Editing a nanobody against a putative methyltransferase

A strand histidine, with a glutamine and a glutamate for company, marks this site on a putative SAM-dependent methyltransferase from Gammaproteobacteria. The binder is a nanobody of 118 residues. Every structure and every change in binding described here is computed by a model rather than measured.

Target sequence: MQRNQPPENDELWRAFYQKTLNRKPSPWTKRAIDLNRSGHKIAVDCGCGTGADIHYLSNSGYQVHGFDIQSEAIRICHERFGENALVEVENNSFEEYDYPSCGVMIAMSSLYFADPNQFESTWQRISDSLVSGGVFAGGFLGPEDSWVSEPGRDVTPLRREQVELLFEGYEIIEFHERNEPGKTKIGNLKHWHTFFVLAVKR

Starting nanobody: QVQLVESGGGLVQAGGSLRLSCVVSGSISSRYVMGWYRQAPGKQRELVAAINSRGNTSYVDSVKGRFTISKDNAKKTVYLQMNSLKPEDTADYFCNLIMLGRGIEEVWGQGTQVTVSS

Co-folded model of the target and the binder:
């Protein structure tokens, strides 16, 4: 699918932008703020999209650092947050981003698409950036997900045991596995296999 | 090493004004965010206002229209002008500096007490 571009027409763009403004933050982002024991008011949103979680985090008094590979998402974030003192966003990849030290690390449904050949080093940089008492909230793709076998789709699947090893230095608060068939709106079946983790770094 | 020193707190009657100052000692990066946070007894520290190196500002809703954050680059000082003070504004006020770039550094001041009597 290649329908990630916002519309060019002013009327359609305003409708799209308004819909973007109405997107709710992940409930896990609120949970991460509530669990943050580090005293650090810096957050990173890996794969921030058009900024629903950035909006929530900055309104909660966090200095928010967001990045996304999609340049149009970042253009929308710049329009949305350009006059917000607490928000810095950039077009970048998981592998090249310079992760700041932070108290909250968000990676909602985004690490599925990290480069599998670099995932160990990328995770190490993400985890090292999170301070003691800080919180990670994010998802990982499982090996039974339909995207793993889809031609031309580059994803990073992890077995449950591999995800658990990533969090050996953490107190895991929530660990949710989804492993089930599901349907698209046009009736196509997709097998969903994902792990979601909410954890406090020791 | 960067240090932050707050001043300007004190006792004031409701409806009054105070101006807090936060002086930065040491080298500061070209990209930064400075802010004022406050903490009432038994509560978590909350944002009051922030200003970045480009001059953009952010305020918590409860102080909009009453408080103004500003900076003086030559004096390396950030101010919080607090007008129309309410008893609910009573708290310790802390200056915060976040320097942006590789290896982001966060620095806190020791705080200055503001007490608003009714």
């Amino acid at each position: 699918m290649q329908r990630n571009q916002p519309p060019e027409n002013d009327e359609l763009w305003r409708a799209f932008y308004q819909k973007t403004l109405n997107r709710k933050p992940s409930p896990w982002t609120k949970r991460a703020i509530d669990l943050n024991r580090s005293g650090h008011k810096i957050a990173v949103d890996c794969g921030c999209g058009t900024g629903a979680d950035i909006h929530y985090l900055s309104n909660s008094g966090y200095q928010v650092h967001g990045f996304d590979i999609q340049s149009e998402a970042i253009r929308i974030c710049h329009e949305r947050f350009g006059e917000n003192a607490l928000v810095e966003v950039e077009n970048n990849s998981f592998e090249e981003y310079d992760y700041p030290s932070c108290g909250v690390m968000i990676a909602m449904s985004s690490l599925y698409f990290a480069d599998p050949n670099q995932f160990e080093s990328t995770w190490q940089r993400i985890s090292d950036s999170l301070v003691s008492g800080g919180v990670f909230a994010g998802g990982f793709l499982g090996p039974e997900d339909s995207w793993v076998s889809e031609p031309g789709r580059d994803v990073t699947p992890l077995r449950r045991e591999q995800v658990e090893l990533l969090f050996e230095g953490y107190e895991i608060i929530e660990f949710h596995e989804r492993n089930e068939p599901g349907k698209t709106k046009i009736g196509n079946l997709k097998h969903w296999h994902t792990f979601f983790v909410l954890a406090v770094k020791r | 090493q960067v240090q932050l020193v707050e001043s300007g707190g004190g006792l004031v009657q409701a409806g009054g004004s105070l101006r807090l100052s936060c002086v930065v000692s040491g080298s500061i990066s070209s990209r930064y965010v400075m802010g004022w946070y406050r903490q009432a007894p038994g509560k978590q520290r909350e944002l009051v206002a922030a200003i970045n190196s480009r001059g953009n500002t952010s305020y918590v809703d409860s102080v909009k229209g009453r408080f103004t954050i500003s900076k003086d680059n030559a004096k390396k000082t950030v101010y919080l002008q607090m007008n129309s003070l309410k008893p609910e504004d009573t708290a310790d006020y802390f200056c915060n500096l976040i320097m942006l770039g590789r290896g982001i550094e966060e620095v806190w001041g020791q705080g200055t007490q503001v007490t608003v009597s009714s």

Residues are numbered sequentially along each chain, not by an antibody scheme, and belong to the nanobody unless marked as the target's. Each step edits the parent, meaning the best design so far.

1. In CDR3, R102 rests against target D98, and E106 hydrogen-bonds to the backbone of target K41. Is R102→Y/E106→D predicted to improve on the parent? No, it is a step backward, and both edits are dropped. The model cannot place this variant reliably. Aspartate may be too short to reach the target backbone, but losing a positive charge beside target D98 could also matter.

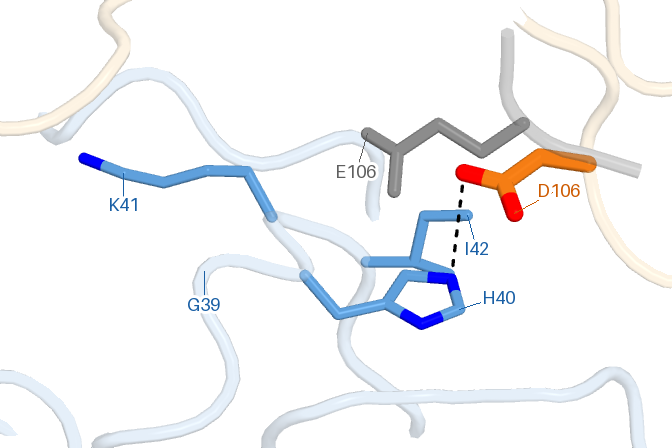
E106→D near target G39, H40, K41 and I42, with the old side chain gray, the new one orange and target residues blue. Only one of the repeated predictions is pictured each time, with dashes for its possible hydrogen bonds; a bond that most other predictions lack is treated as absent in the text.

2. S58 in CDR2 hydrogen-bonds to target N84 and the backbone of target A85, and touches target L86. True or false: S58→H would cost some predicted binding? True, binding is lost in the model, so serine stays. No dependable structure emerges, but an imidazole ring probably cannot fit where the small hydroxyl meets this loop.

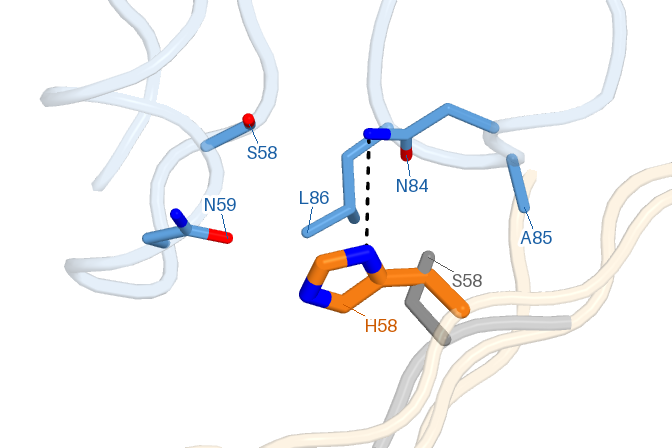
S58→H beside target N59, N84, A85 and L86.

3. N52 in CDR2 lies against target A85, and I104 in CDR3 against target H65 and P100. In which direction does N52→W/I104→V push predicted binding? Downward, and the parent stands. The new contacts are uncertain. Tryptophan may crowd the target loop, though its effect cannot be separated from that of the valine.

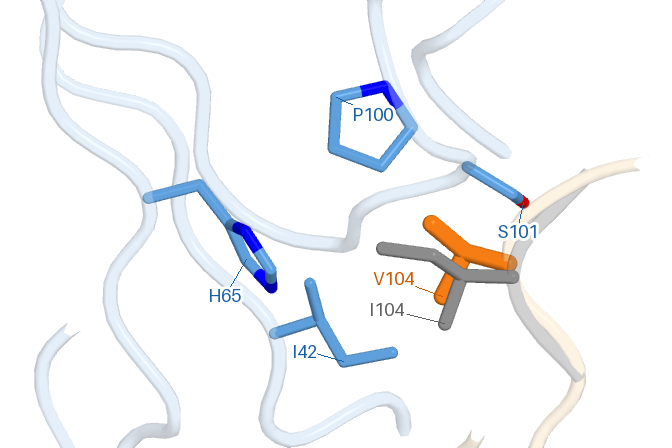
I104→V near target I42, H65, P100 and S101, with the variant laid onto the parent's pose.

4. V33 in CDR1 sits against target Q63. True or false: V33→N changes predicted binding very little? False; it improves greatly, and this variant becomes the parent. N33 hydrogen-bonds to target Q63 and E88, while R45 and W108 pick up contacts with target K41. R31 loses its salt bridge to target E88, and L100 eases away from the same residue. In this pose, an amide seems to suit the polar neighbors, which valine could only touch.

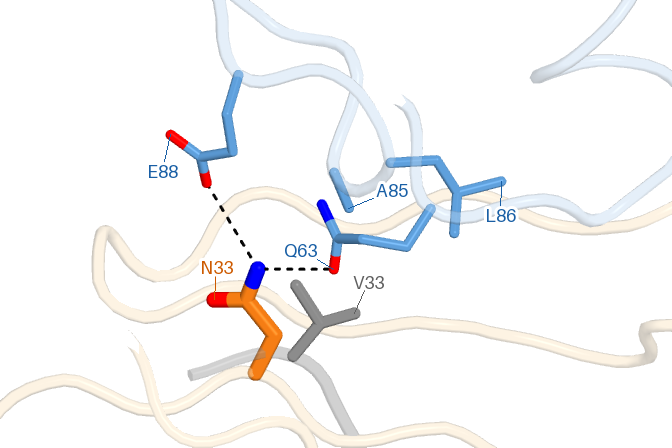
V33→N among target Q63, A85, L86 and E88.

5. I51 in CDR2 only grazes target A85, while I98 in CDR3 nestles against target I42 and Q63. Is I51→L/I98→T expected to be an improvement? No, it is a long step backward and is discarded. L51 remains peripheral, and T98 hydrogen-bonds to target Q63 but leaves target I42. Contacts from R31 and L100 to target E88 return, while framework Y37 and R45 lose their hydrogen bonds to the target. Giving up hydrophobic contact at position 98 is a plausible cause, though neither edit is tested alone.

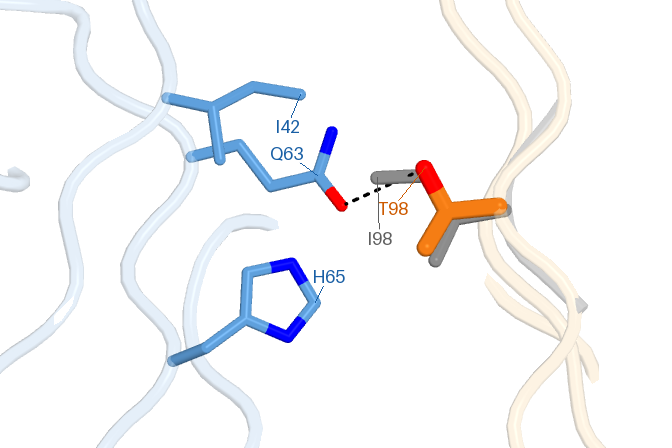
I98→T near target I42, Q63 and H65, with the parent laid onto the new pose.

6. T57 in CDR2 brushes target E83 and A85, and I104 leans on target P100. True or false: T57→S/I104→V would weaken modelled binding? True, and the parent is kept. Both new residues make much the same contacts as the old, yet R45, E106 and W108 lose their hold on target K41. The smaller side chains may let the nanobody settle differently.

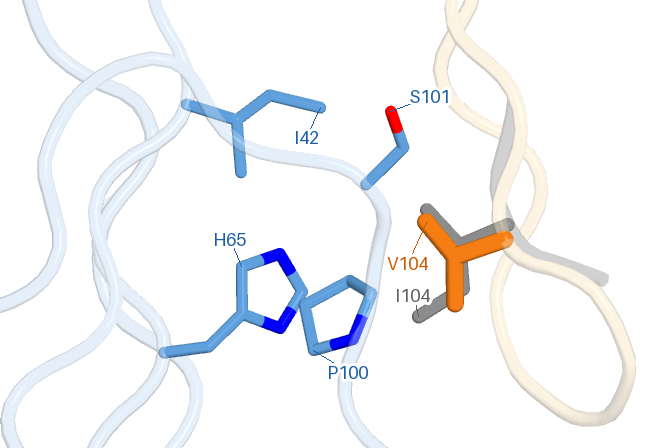
I104→V beside target I42, H65, P100 and S101.

7. I51 still lies just within reach of target A85, and I104 against target P100. Which way does I51→E/I104→L move computed binding? Sharply downward, so neither edit is kept. Local contacts persist and L100 regains target E88, but E106 loses its bond to the backbone of target K41. These shifts hardly explain so large a drop. Position 51 usually faces a nanobody's core, where a charge could be costly.

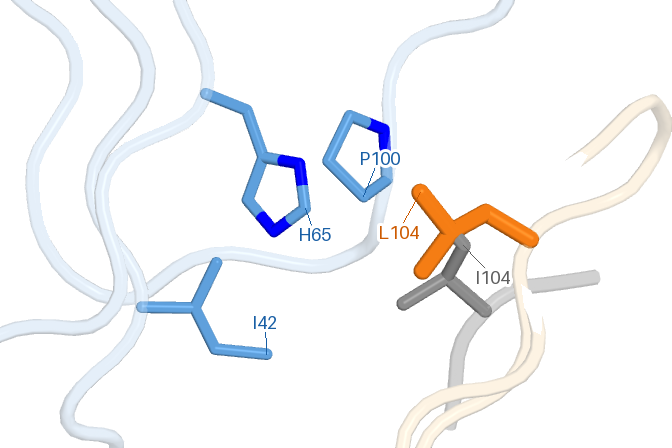
I104→L beside target I42, H65 and P100.

8. A50 in CDR2 touches target L86, while T57 skims target E83 and A85, and L100 in CDR3 skims target H65 and E88. True or false: A50→V/T57→V/L100→I leaves predicted binding nearly unchanged? False; it deteriorates badly, and the edits are dropped. The model finds no convincing arrangement. Extra bulk at position 50 might crowd target L86, but any of the edits could be responsible.

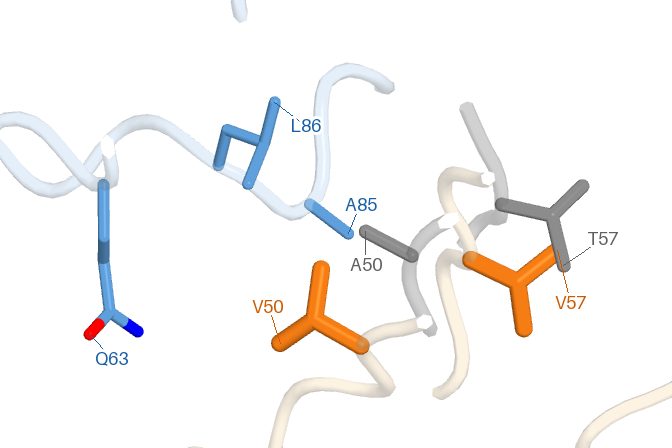
A50→V/T57→V near target Q63, A85 and L86.

9. T57 and L100 have those same faint contacts, and I104 rests on target P100. Is T57→S/L100→Y/I104→V predicted to beat the parent? Yes, by a wide margin, and all three edits carry forward. Y100 hydrogen-bonds to target H65 and lies against both it and target E88. V104 touches target D98 and P100, while S57 stays marginal. R31 forms salt bridges with target E88 and E90, and Q44 bonds to the backbone of target N36, although N33 loses its bond to target Q63 and Y37 loses contacts. Since the other two edits did harm together in step 6, tyrosine probably makes the difference, its ring and hydroxyl reaching a surface that leucine covered poorly.

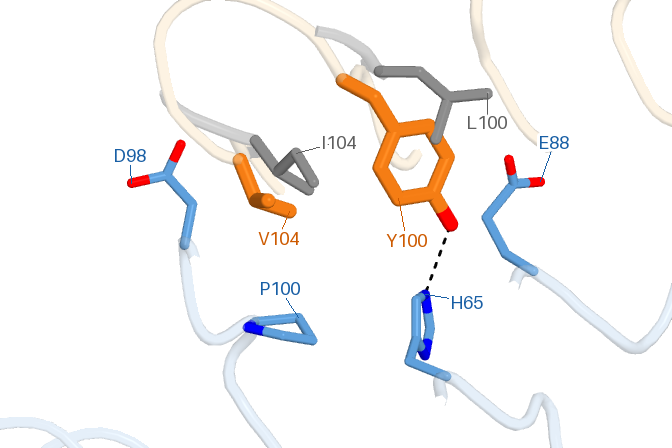
L100→Y/I104→V among target H65, E88, D98 and P100, with the earlier binder laid onto the new pose.

10. N33 now hydrogen-bonds to the backbone of target A85, and I98 lightly touches target I42, Q63 and H65. True or false: N33→L/I98→V would cost the nanobody predicted binding? True, a great deal, and the parent stays. Without a trustworthy structure the cause is open. Leucine cannot make the side-chain hydrogen bond and may be too bulky, while valine may fall short of target I42.

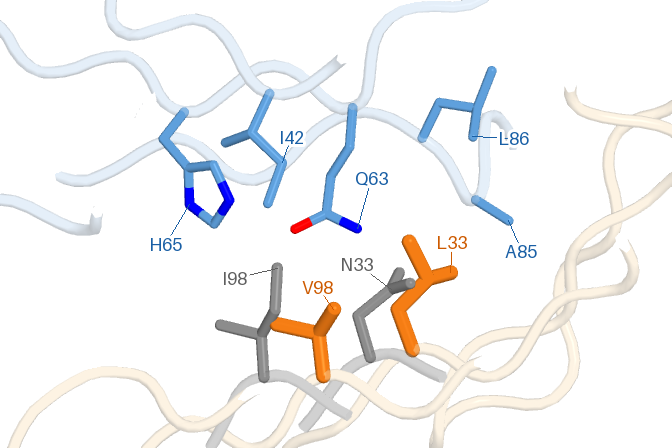
N33→L/I98→V near target I42, Q63, H65, A85 and L86.

11. N33 has that same bond to target A85, and the backbone of G103 in CDR3 bonds to target D98. In which direction does N33→V/G103→R send modelled binding? Upward, giving a new parent. The restored V33 sits against target Q63. R103 only grazes target D98, but the V104 backbone now bonds to that aspartate, and Q44 gains contact with target R37. Arginine may offer a favorable charge, and asparagine may have lost its advantage when its contacts shifted in step 9. Neither edit can take sole credit.

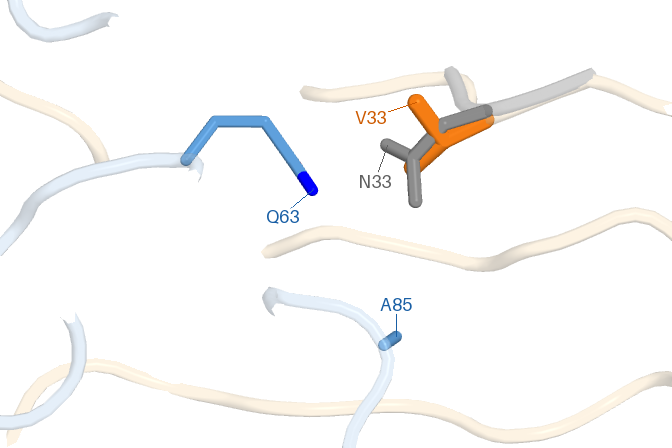
N33→V beside target Q63 and A85.

12. S58 still hydrogen-bonds to target N84 and A85 and sits snugly against target A85 and L86. True or false: S58→A makes little difference to computed binding? False; it deteriorates, and serine is retained. Alanine keeps only the contact with target L86, and Q44 slips off target R37. The hydroxyl's hydrogen bonds appear to matter, so small size alone is not enough.

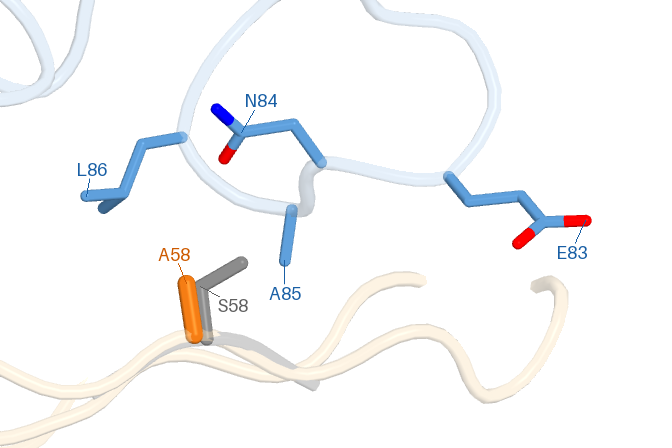
S58→A beside target E83, N84, A85 and L86.

13. R54 in CDR2, initially salt-bridged to target E88, now makes only glancing contact with target G82 and E88. Is R54→K a predicted improvement? No, the two are roughly equal, and the parent keeps arginine. Lysine just brushes target G82. A swap that preserves charge at the edge of the interface probably has little to disturb.

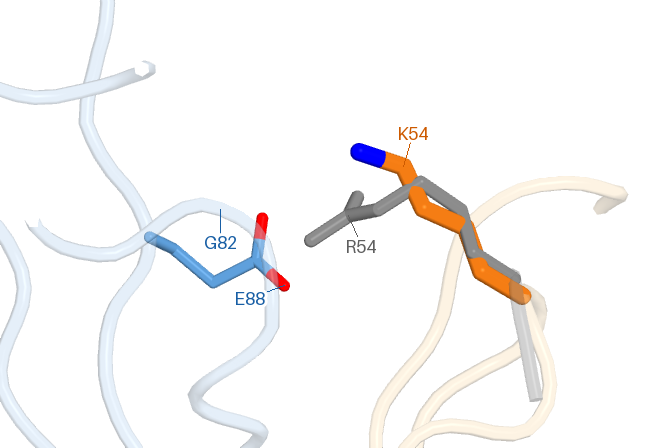
R54→K near target G82 and E88.

14. E106 in this parent hydrogen-bonds to target H40. True or false: E106→P would sacrifice predicted binding? True, and heavily, so glutamate remains. Proline lies against target I42 and S101, and Y37 and N96 gain bonds to target Q63, but Q44 loses its contacts with target N36, R37 and G39. Proline cannot replace the bond to target H40, and its rigid backbone may tilt the framework away from that loop.

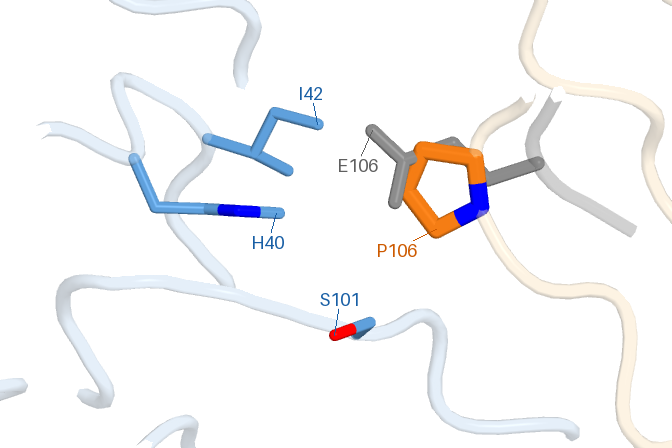
E106→P near target H40, I42 and S101.

15. N52 rests against target A85. Which way does N52→D push expected binding? Steeply downward, and the edit is discarded. The model offers no reliable contacts. Because aspartate is nearly the same shape as asparagine, charge is the likely problem, with target E83 and E88 making this region acidic.

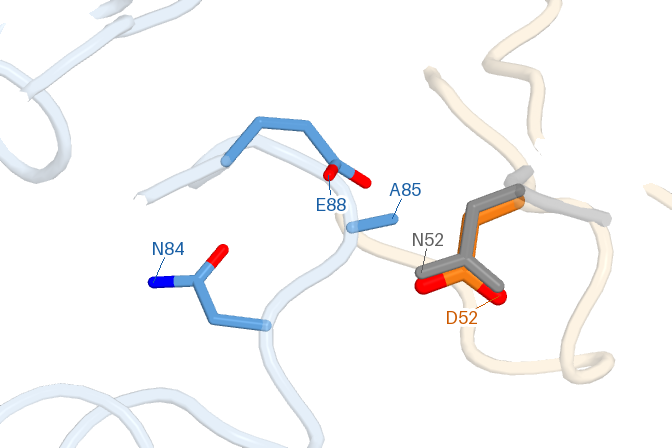
N52→D near target N84, A85 and E88.

16. V33 touches target Q63. True or false: V33→L has little effect on modelled binding? False; it falls a long way, and valine stays. How this variant would sit is unclear. Leucine also featured in the large loss at step 10, which suggests room for valine or asparagine but not for a bulkier side chain.

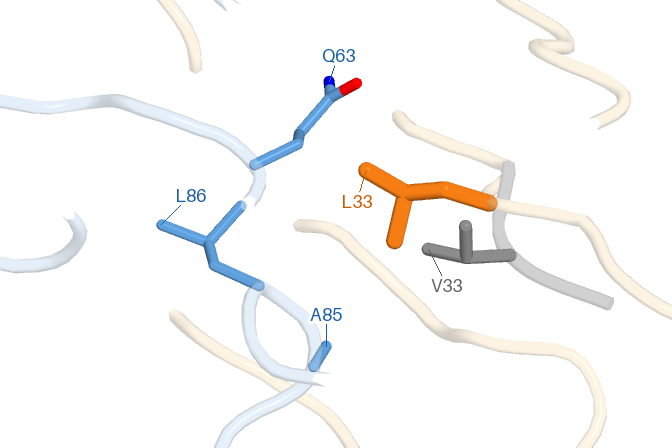
V33→L among target Q63, A85 and L86.

17. N52 leans on target A85, and S58 holds the same loop at target N84, A85 and L86. Is N52→H/S58→P predicted to do better than the parent? No, it does far worse and is dropped. The complex cannot be modelled with confidence. Proline removes the serine hydroxyl and may distort the nanobody's strand, while histidine may crowd the loop.

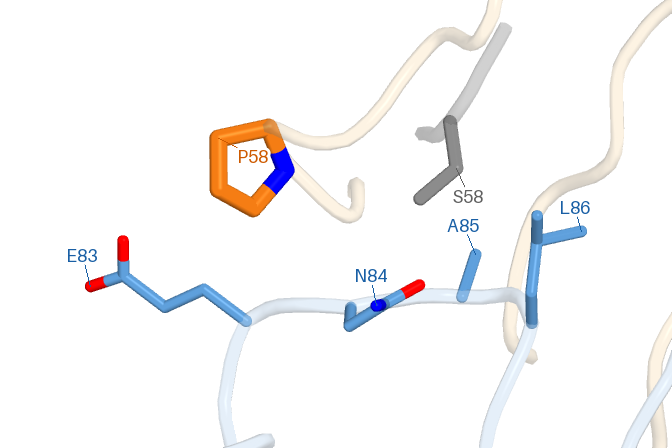
S58→P near target E83, N84, A85 and L86, with the variant laid onto the parent's pose.

The best design overall comes from step 11 and differs from the start by T57→S/L100→Y/G103→R/I104→V. It is predicted to bind far better than the starting nanobody, and its interface is modelled with confidence.

Final nanobody: QVQLVESGGGLVQAGGSLRLSCVVSGSISSRYVMGWYRQAPGKQRELVAAINSRGNSSYVDSVKGRFTISKDNAKKTVYLQMNSLKPEDTADYFCNLIMYGRRVEEVWGQGTQVTVSS

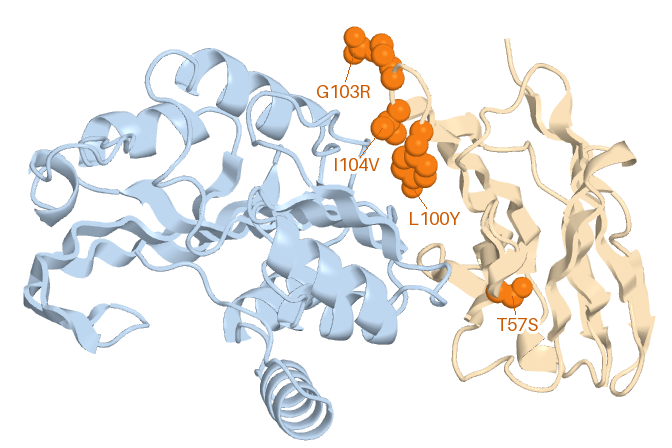
The final complex, with the target pale blue, the nanobody pale orange and side chains that differ from the start shown as orange spheres.

What does this target want from a binder? Across its strands, the predictions favor tyrosine at position 100 against target H65 and E88, with R31 pairing with target E88 and E90 and hydrophobic I98 covering target I42. Position 33 does best with a compact side chain, valine or asparagine depending on the surrounding design.

Along the target's loops, the predictions favor serine at 58 to bond with target N84 and A85, neutral asparagine at 52, and glutamate at 106 to reach target H40. Framework Q44 and R45 hold the loop from target N36 to K41, and V104 meets target D98 and P100. S57, R103 and V104 are supported only in combination with other edits, while position 54 accepts arginine or lysine.

The predictions argue against leucine at 33, negative charge at 52, removal of the hydroxyl at 58 and proline at 106. Bulky rings at 52, charge at 51 and smaller residues at 98 also look unfavorable, though each is seen only alongside another edit.